# Shaping an antibody against SinR

A lysine stands partway along one helix of the bacterial transcriptional regulator SinR, just beyond a phenylalanine and a cysteine. Its greasy stem and charged tip offer an antibody Fv two kinds of contact.

The target sequence is MSNNFYTLLGKKIFCLRKSQKLSREKFAEIAGINDYYLGEIERGEKKASIDILLKISKTLNIKIHELLNLE

The starting Fv is VH: QVQLQQSGAELARPGASVKLSCKASGYTSIFSFMNWVKQRTGQGLEWIGEIYPPYGSTYYNEKFKGKATLTADKSSSTAYMQLSSLTSEDSAVYFCTRAIVTDNPNRYQFEYWGQGTLVTVSA VL: QAVVTQESALTTSPGETVTLTCRSSTGAVTDDNYPNWVQEKPDHLFTGLIGGTSNRIPGVPARFSGSLIGDKAALTITGAQTEDEAIYFCALSSDTYSVFGGGTKLTVL

Folding the sequences together gives this model.
Amino acid sequence: MSNNFYTLLGKKIFCLRKSQKLSREKFAEIAGINDYYLGEIERGEKKASIDILLKISKTLNIKIHELLNLE
Amino acid sequence: QVQLQQSGAELARPGASVKLSCKASGYTSIFSFMNWVKQRTGQGLEWIGEIYPPYGSTYYNEKFKGKATLTADKSSSTAYMQLSSLTSEDSAVYFCTRAIVTDNPNRYQFEYWGQGTLVTVSA
Amino acid sequence: QAVVTQESALTTSPGETVTLTCRSSTGAVTDDNYPNWVQEKPDHLFTGLIGGTSNRIPGVPARFSGSLIGDKAALTITGAQTEDEAIYFCALSSDTYSVFGGGTKLTVL
Repeated sequence: MSNNFYTLLGKKIFCLRKSQKLSREKFAEIAGINDYYLGEIERGEKKASIDILLKISKTLNIKIHELLNLE
Repeated sequence: QVQLQQSGAELARPGASVKLSCKASGYTSIFSFMNWVKQRTGQGLEWIGEIYPPYGSTYYNEKFKGKATLTADKSSSTAYMQLSSLTSEDSAVYFCTRAIVTDNPNRYQFEYWGQGTLVTVSA
Repeated sequence: QAVVTQESALTTSPGETVTLTCRSSTGAVTDDNYPNWVQEKPDHLFTGLIGGTSNRIPGVPARFSGSLIGDKAALTITGAQTEDEAIYFCALSSDTYSVFGGGTKLTVL
């Protein structure tokens, strides 16, 4: 089975951020994440660490296990 | 194939409301947004707003806040737009279009378009 | 509020290459505007062509290509055909809104 977990995760982060009316720049500022790096995460180009994913889930106001549920 | 089927033409009086529907054949994707667009005769396209069906989250063009209300029913794969307090300026063809995020957000694409619904407001 | 500007009309001939452009009032068009190109044929038949600057939507003929040229998004038709006579709309988006241009009427003579 092909592993594209980070591609699907990045797409989900993008969709959830967009659904909350937050630009990438504003979201990155609130989350304390570099804006360019967030873009790479959303495009599936980087494998975000657990620390980064916790910051993202907190900013989205969802639990990290909900963020990681790509099914 | 995904197809978007819109409800039939509406004839309404000033001050009334109408509710348009857009049914997607197929399943709802967590990677897609339903958008609504207005086209008046001899004019370009005006984006009205979008809805993210999994959460029901909406964005509106400021011009249409208070005029349009977007909702979605995930179980029937149908999006709705209600137009309230109708005036002659609301006479137009209204389209739904599904924007999808493919393998990369740089590919945010208005891929599928409905056939349009004519709304005519006359006294 | 961004205003998206397109040529109002262009004329080409079968077999020729033609380029339509799309400009934003707020600055240069970039990939972060997710440029889209949509074709309208009679009666109100809309077909998506390009999204995300250059990415052709599945089923769209290879003669349609998208790019950024200078500060603008561009749609190029290489080897125009008579059935390409249509109105072409550009859409530019942010993460929170979209804006359509006025459309370009392409005539193929």

All structures and binding effects here are computed, and none is measured. Numbering runs sequentially along each chain. Antibody residues are marked heavy or light, and the rest belong to the target. Each step edits the current lead, initially the starting Fv.

## 1. Heavy 33 and 104

Heavy F33 rests against C15 and K18, and heavy N104 against R43. If the lead acquires heavy F33G and N104F, which way does binding move? Sharply downward, the prediction says. No reliable pose emerges. Glycine probably leaves a hollow beside the lysine's stem, though either edit could be responsible.

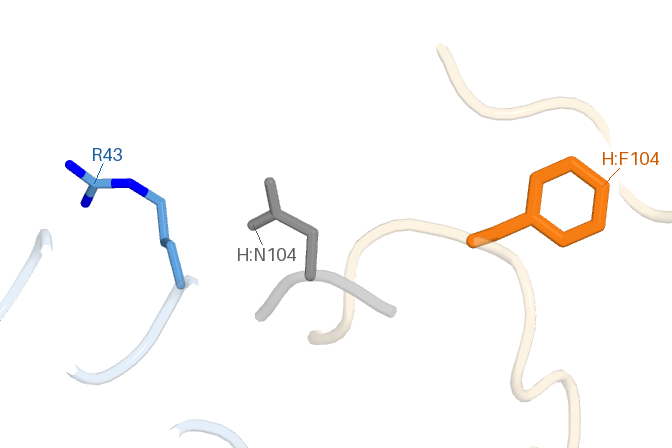
Heavy N104F is laid onto the earlier pose near R43, with the old side chain gray, the new one orange and the target blue. In every panel, a dashed line is a polar contact in that particular model; the text follows the consensus of the predictions, so the two can differ.

## 2. Heavy 31, 55 and 103

Heavy F31 lies across L8, K11, K12 and C15, heavy Y55 meets L16, and heavy D103 grazes T7 and K11. What happens with heavy F31D, Y55F and D103T? Predicted binding gets much weaker. Heavy F55 keeps L16, and heavy T103 meets K11 as heavy V101 leaves it. Heavy D31 forms a salt bridge with K11 alone, plausibly a poor trade for the ring's broad coverage.

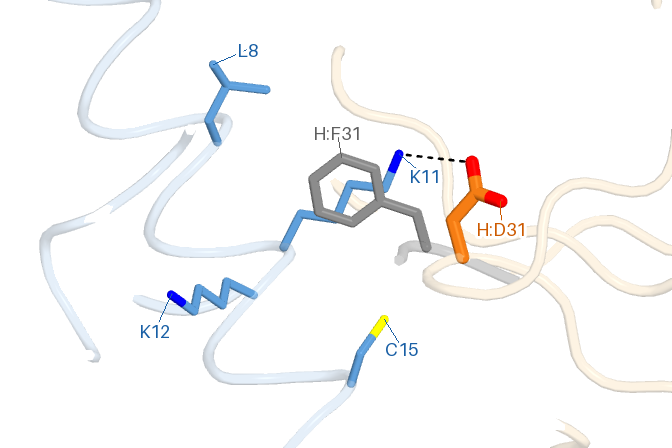
Heavy F31D is shown with L8, K11, K12 and C15.

## 3. Heavy 50 and 106

Heavy E50 makes a salt bridge with K18, while heavy N106 brushes R43. Are heavy E50V and N106R worth it? Probably not, as a steep fall is predicted. The complex cannot be placed with confidence. Valine cannot balance the lysine's charge, and the added arginine may repel R43.

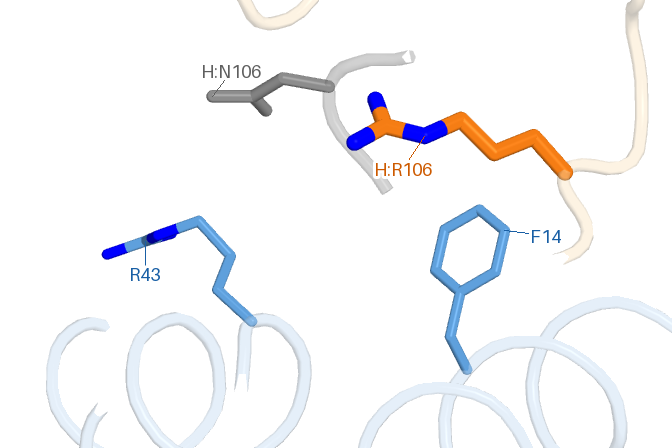
Heavy N106R is laid onto the earlier pose beside F14 and R43.

## 4. Heavy 33 and light 96

Heavy F33 covers C15 and K18, and light T96 touches K21. Given heavy F33T and light T96D, where does binding go? Most likely far down, with no dependable pose. An acid near K21 looks attractive, but any benefit may be swamped by threonine's inability to fill the ring's space.

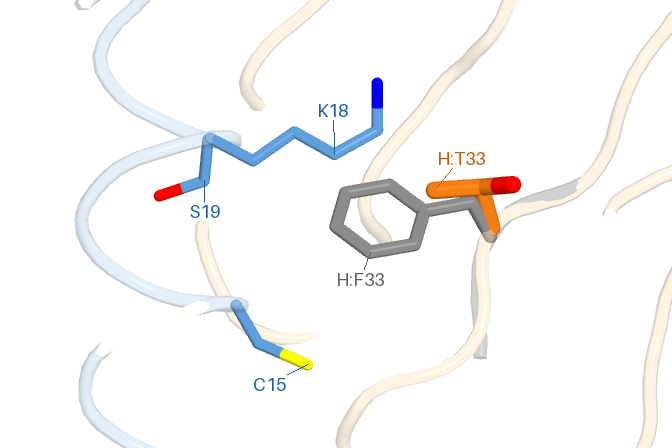
Heavy F33T is overlaid on the earlier pose with C15, K18 and S19.

## 5. Heavy 58, 59 and 105

Heavy T58 hydrogen-bonds to K21 through its backbone, heavy Y59 leans on K21, and heavy P105 skims R43. What follows from heavy T58L, Y59F and P105R? Modelled binding weakens. The backbone bond survives, heavy F59 touches K18 and K21, and heavy R105 pairs with E45. However, heavy Y108 loses K18, light Y34 loses F14 and light T96 loses K21. Heavy R107 also nears the like-charged K18, so these side effects may outweigh the new bridge.

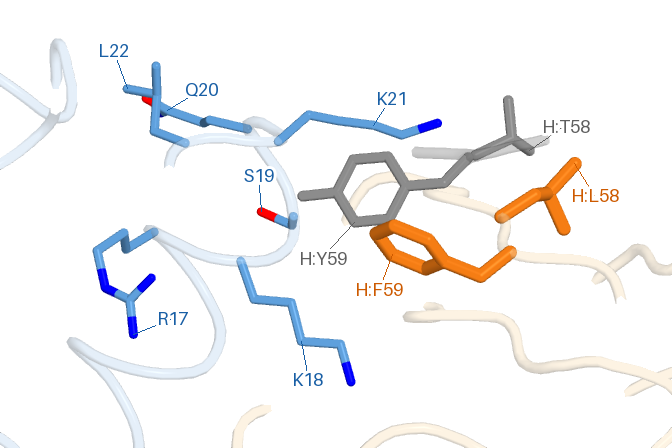
Heavy Y59F and T58L appear with the stretch from R17 to L22.

## 6. Heavy 50 and 59

Heavy E50 pairs with K18, and heavy Y59 lies against K21. Do heavy E50N and Y59R pay off? Probably not: a large loss is predicted, and the pose is uncertain. Removing an acid and adding a base beside these lysines likely makes the charges a poor match.

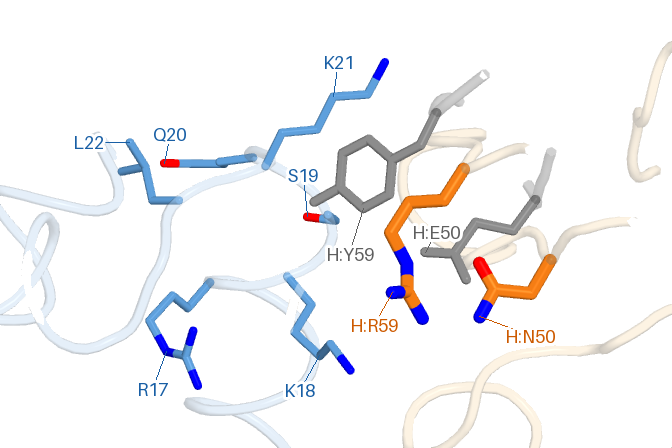
Heavy Y59R and E50N are shown with target residues R17 through L22.

## 7. Heavy 33 and light 95

Heavy F33 contacts C15 and K18. Light D95 forms a salt bridge with R17 and backbone-mediated hydrogen bonds with K18 and R24. Suppose we make heavy F33N and light D95W: which way does binding head? Steeply down in the model, which finds no convincing pose. Asparagine gives up the nonpolar ring and tryptophan the charge, and either loss might suffice.

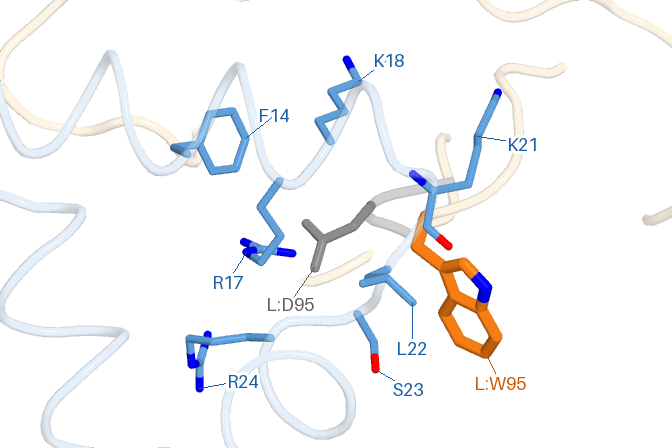
Light D95W is drawn with F14, R17, K18 and K21 through R24.

## 8. Heavy 55, 103 and 107

Heavy Y55 touches L16, heavy D103 grazes T7 and K11, and heavy R107 has no lasting contact. What happens with heavy Y55F, D103T and R107P? Predicted binding improves, and this becomes the current lead.

Heavy F55 keeps L16, heavy T103 meets N4 and bonds to T7 through its backbone, and heavy P107 settles against R43. Heavy F31 trades C15 for L70, heavy N106 bonds to K11, and light D32 pairs with R43, while heavy V101 leaves K11 and F14. Proline may help by stiffening the loop and removing positive charge near a basic surface. The other two edits also appear in step 2, which casts suspicion on heavy F31D there.

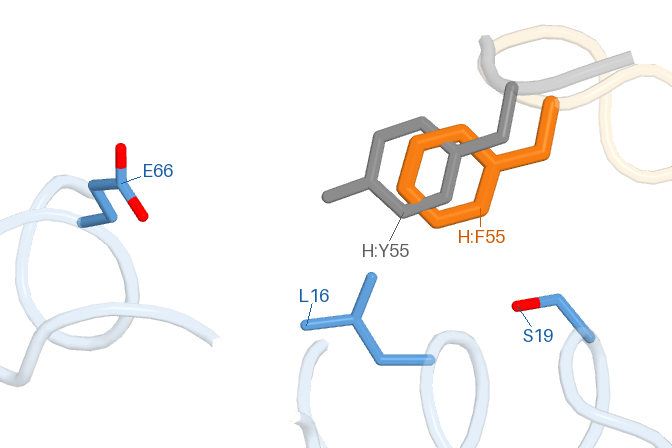
Heavy Y55F is shown with L16, S19 and E66.

## 9. Heavy 106 and 107

The backbone of heavy N106 bonds to K11, and heavy P107 presses against R43. Are heavy N106R and P107Y worthwhile? Probably not, since binding is predicted to fall. Light D95 picks up a bond to the R24 backbone, but both new residues merely graze R43 and the K11 bond disappears. Larger side chains may disturb the loop's fit.

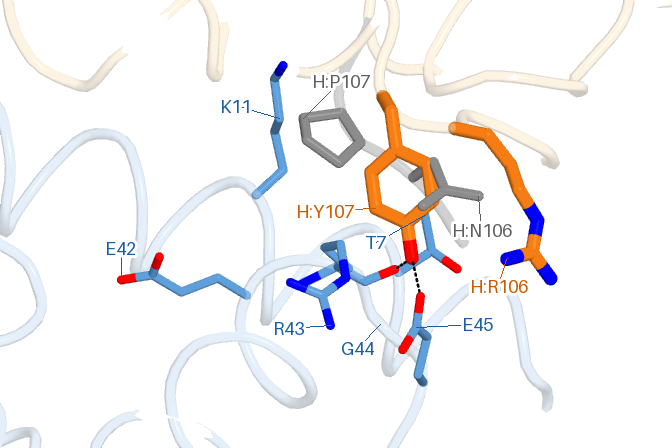
Heavy N106R and P107Y appear with T7, K11 and E42 through E45.

## 10. Heavy 52 and light 32

Heavy Y52 sits against C15 and S19, and light D32 bridges to R24 and R43. With heavy Y52S and light D32A, where does binding move? Most likely far downward, and no trustworthy pose remains. Both edits shorten side chains, presumably sacrificing helix coverage and charge pairing together.

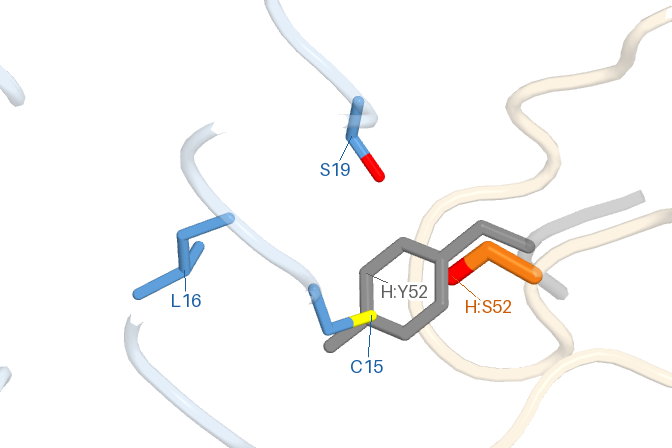
Heavy Y52S is drawn with C15, L16 and S19.

## 11. Heavy 33, 59 and 106

Heavy F33 covers C15 and K18. Heavy Y59 touches K18 and K21 and bonds to the K18 backbone, while heavy N106 bonds to K11. What comes of heavy F33L, Y59P and N106R? Computed binding gets much weaker, with no settled pose. Leucine may be a poor substitute for a flat ring, but proline also removes the tyrosine's hydroxyl, so blame is unclear.

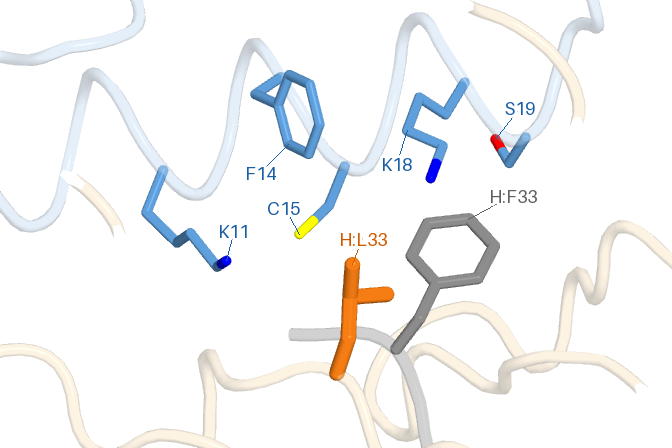
Heavy F33L is shown with K11, F14, C15, K18 and S19.

## 12. Heavy 52 and 105

Heavy Y52 contacts C15 and S19, and heavy P105 brushes T7, R43 and G44. Are heavy Y52Q and P105A worth making? Probably not, for the predicted loss is large. The model cannot position the antibody reliably. As in step 10, the ring beside C15 is gone, and alanine may also loosen the loop.

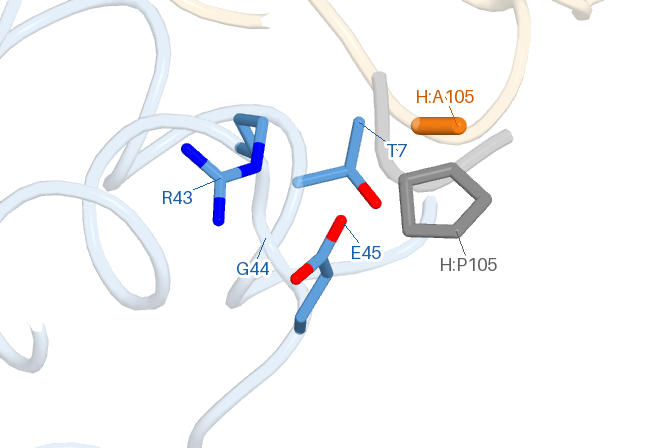
Heavy P105A appears with T7, R43, G44 and E45.

## 13. Heavy 103 and light 97

Heavy T103 touches N4 and bonds to T7, whereas light Y97 has no consistent contact. If the lead takes heavy T103Y and light Y97G, which way does binding go? Most likely upward, and both edits are carried forward.

Neither new residue holds the target steadily. Light D95 gains a bond to the R24 backbone, but heavy Y52 loses S19, heavy N106 loses its K11 bond, and light D31 nears the like-charged E45. These contacts do not explain the gain.

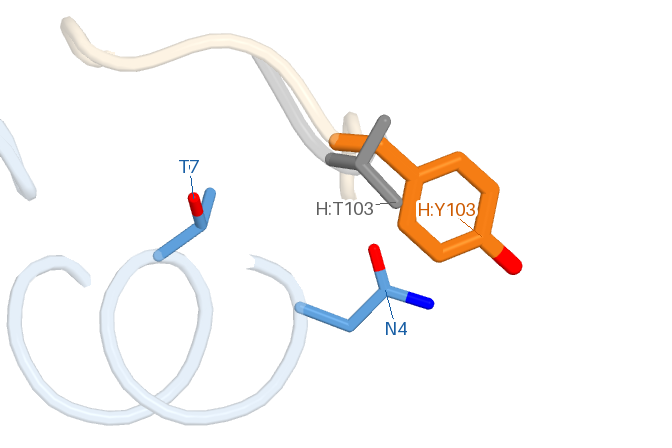
Heavy T103Y is shown with N4 and T7.

## 14. Heavy 103, light 34 and light 94

Heavy Y103 has no stable contact, light Y34 rests on R43, and light S94 skims K18. What happens with heavy Y103F plus light Y34F and S94T? Predicted binding drops sharply, and the pose becomes unreliable. These modest edits remove hydroxyls or add a methyl, perhaps disturbing loop support, but the cause is unresolved.

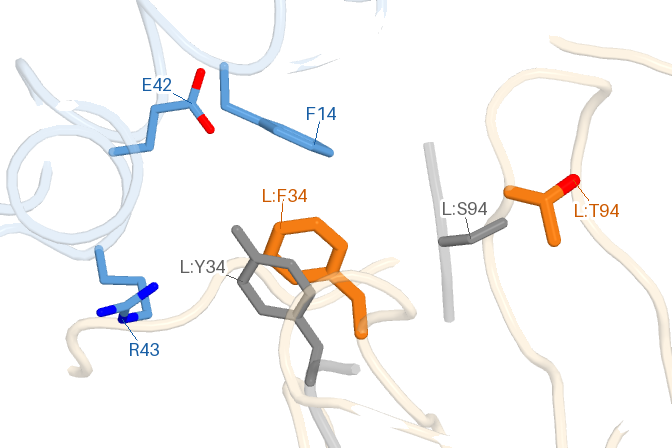
Light Y34F and S94T are drawn with F14, E42 and R43.

## 15. Heavy 100 and 103

Heavy I100 grazes K11, and heavy Y103 lacks a steady partner. Is there value in heavy I100V and Y103T? Not for binding, where little change is expected, so the lead stays. Heavy V100 has no lasting contact, heavy T103 brushes N4 and T7, and heavy N106 regains its K11 bond. Tyrosine thus seems dispensable at heavy 103.

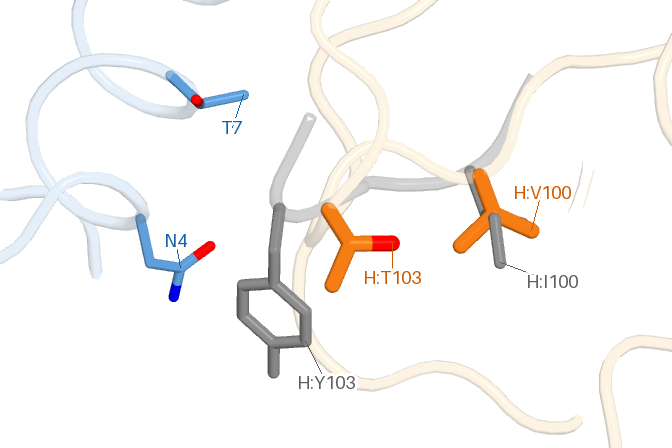
Heavy Y103T and I100V appear with N4 and T7.

## 16. Heavy 31 and 108

Heavy F31 spans L8, K11, K12 and L70, while heavy Y108 now makes no regular contact. Given heavy F31Y and Y108Q, where does binding head? Upward in the prediction, making this the current lead.

Heavy Y31 keeps K11, K12 and L70 but leaves L8. Heavy Q108 grazes F14 and K18, and heavy P107 adds K11 and E42. Unlike aspartate, tyrosine preserves a ring against the lysine stems, and the smaller glutamine may let its loop sit closer. Neither edit can take sole credit.

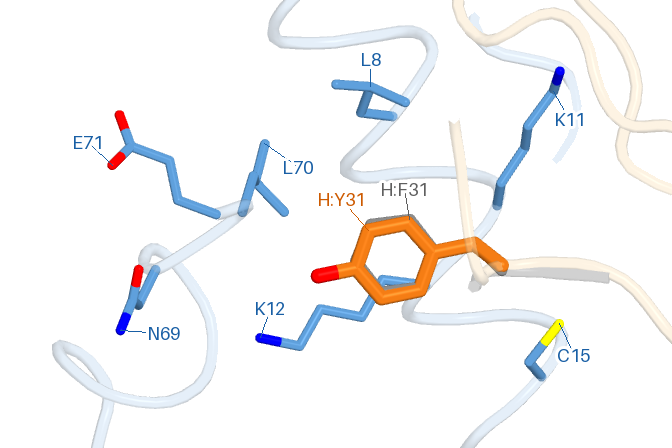
Heavy F31Y is shown with L8, K11, K12, C15 and N69 through E71.

## 17. Heavy 29 and 33

Heavy S29 skims L8, and heavy F33 lies against C15 and K18. What if we go with heavy S29R and F33R? Modelled binding gets far weaker, without a credible pose. The ring is lost again, and the added positive charges probably suit this lysine-rich helix poorly.

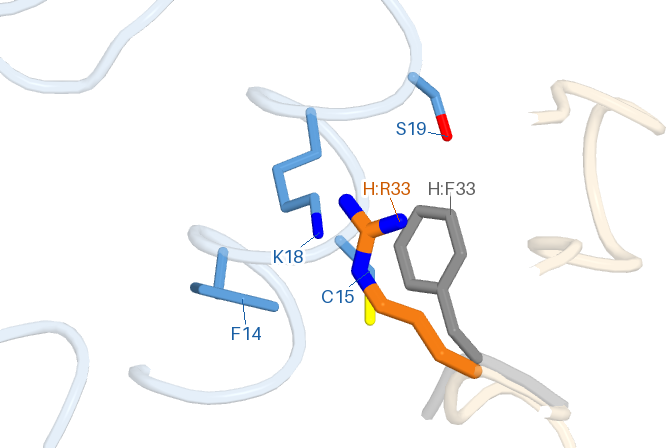
Heavy F33R is laid onto the earlier pose with F14, C15, K18 and S19.

## 18. Heavy 58 and light 32

Heavy T58 bonds to K21 through its backbone, and light D32 pairs with R24 and R43. Are heavy T58S and light D32N worth it? Not for binding, which is predicted to stay about level, so neither is kept.

Heavy S58 retains the backbone bond, and light N32 touches R24 and hydrogen-bonds to R43. Heavy S57 shifts its bond to the S19 backbone, while the bonds from heavy N106 to R43 and light D95 to K18 lapse. A neutral polar group apparently serves at light 32.

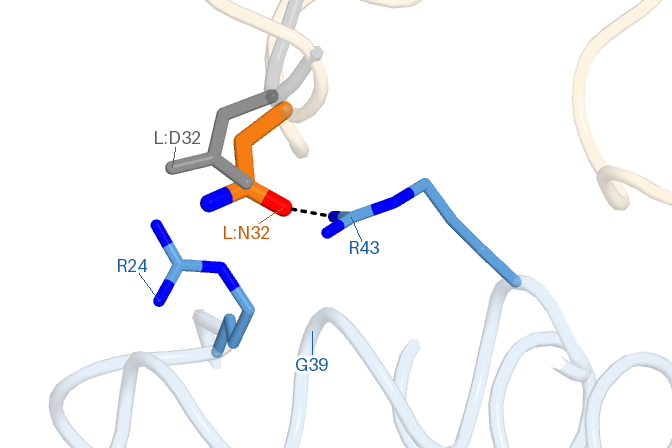
Light D32N is drawn with R24, G39 and R43.

## What the target wants

The best design comes from step 16 and is predicted to bind far better than the start. It carries heavy F31Y, Y55F, D103Y, R107P and Y108Q, plus light Y97G.

Its sequence is VH: QVQLQQSGAELARPGASVKLSCKASGYTSIYSFMNWVKQRTGQGLEWIGEIYPPFGSTYYNEKFKGKATLTADKSSSTAYMQLSSLTSEDSAVYFCTRAIVTYNPNPQQFEYWGQGTLVTVSA VL: QAVVTQESALTTSPGETVTLTCRSSTGAVTDDNYPNWVQEKPDHLFTGLIGGTSNRIPGVPARFSGSLIGDKAALTITGAQTEDEAIYFCALSSDTGSVFGGGTKLTVL

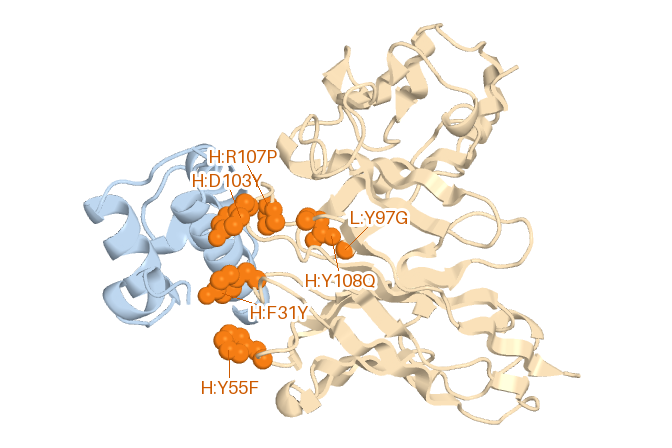
The whole final complex shows the target in pale blue, the binder in pale orange and the changed side chains as orange spheres.

Because every step combines edits, advice about single positions is inference. The predictions favor surrounding K18 with heavy F33 and Y59 along its stem and heavy E50 at its charged tip. They also favor aromatic rings along the same helix: heavy 31 over K11 and K12, heavy 52 at C15, and heavy 55 at L16.

Around the arginines, they favor an acid at light 95 for R17 and aspartate or asparagine at light 32 for R24 and R43. Light Y34 and a compact proline at heavy 107 cover F14 and R43. Heavy 58 binds through its backbone and accepts serine or threonine, while heavy 103 accepts threonine or tyrosine.

The predictions argue against replacing heavy F33, E50 or Y52, and against adding arginines opposite this basic surface. They also caution against giving up broad contact for a new salt bridge.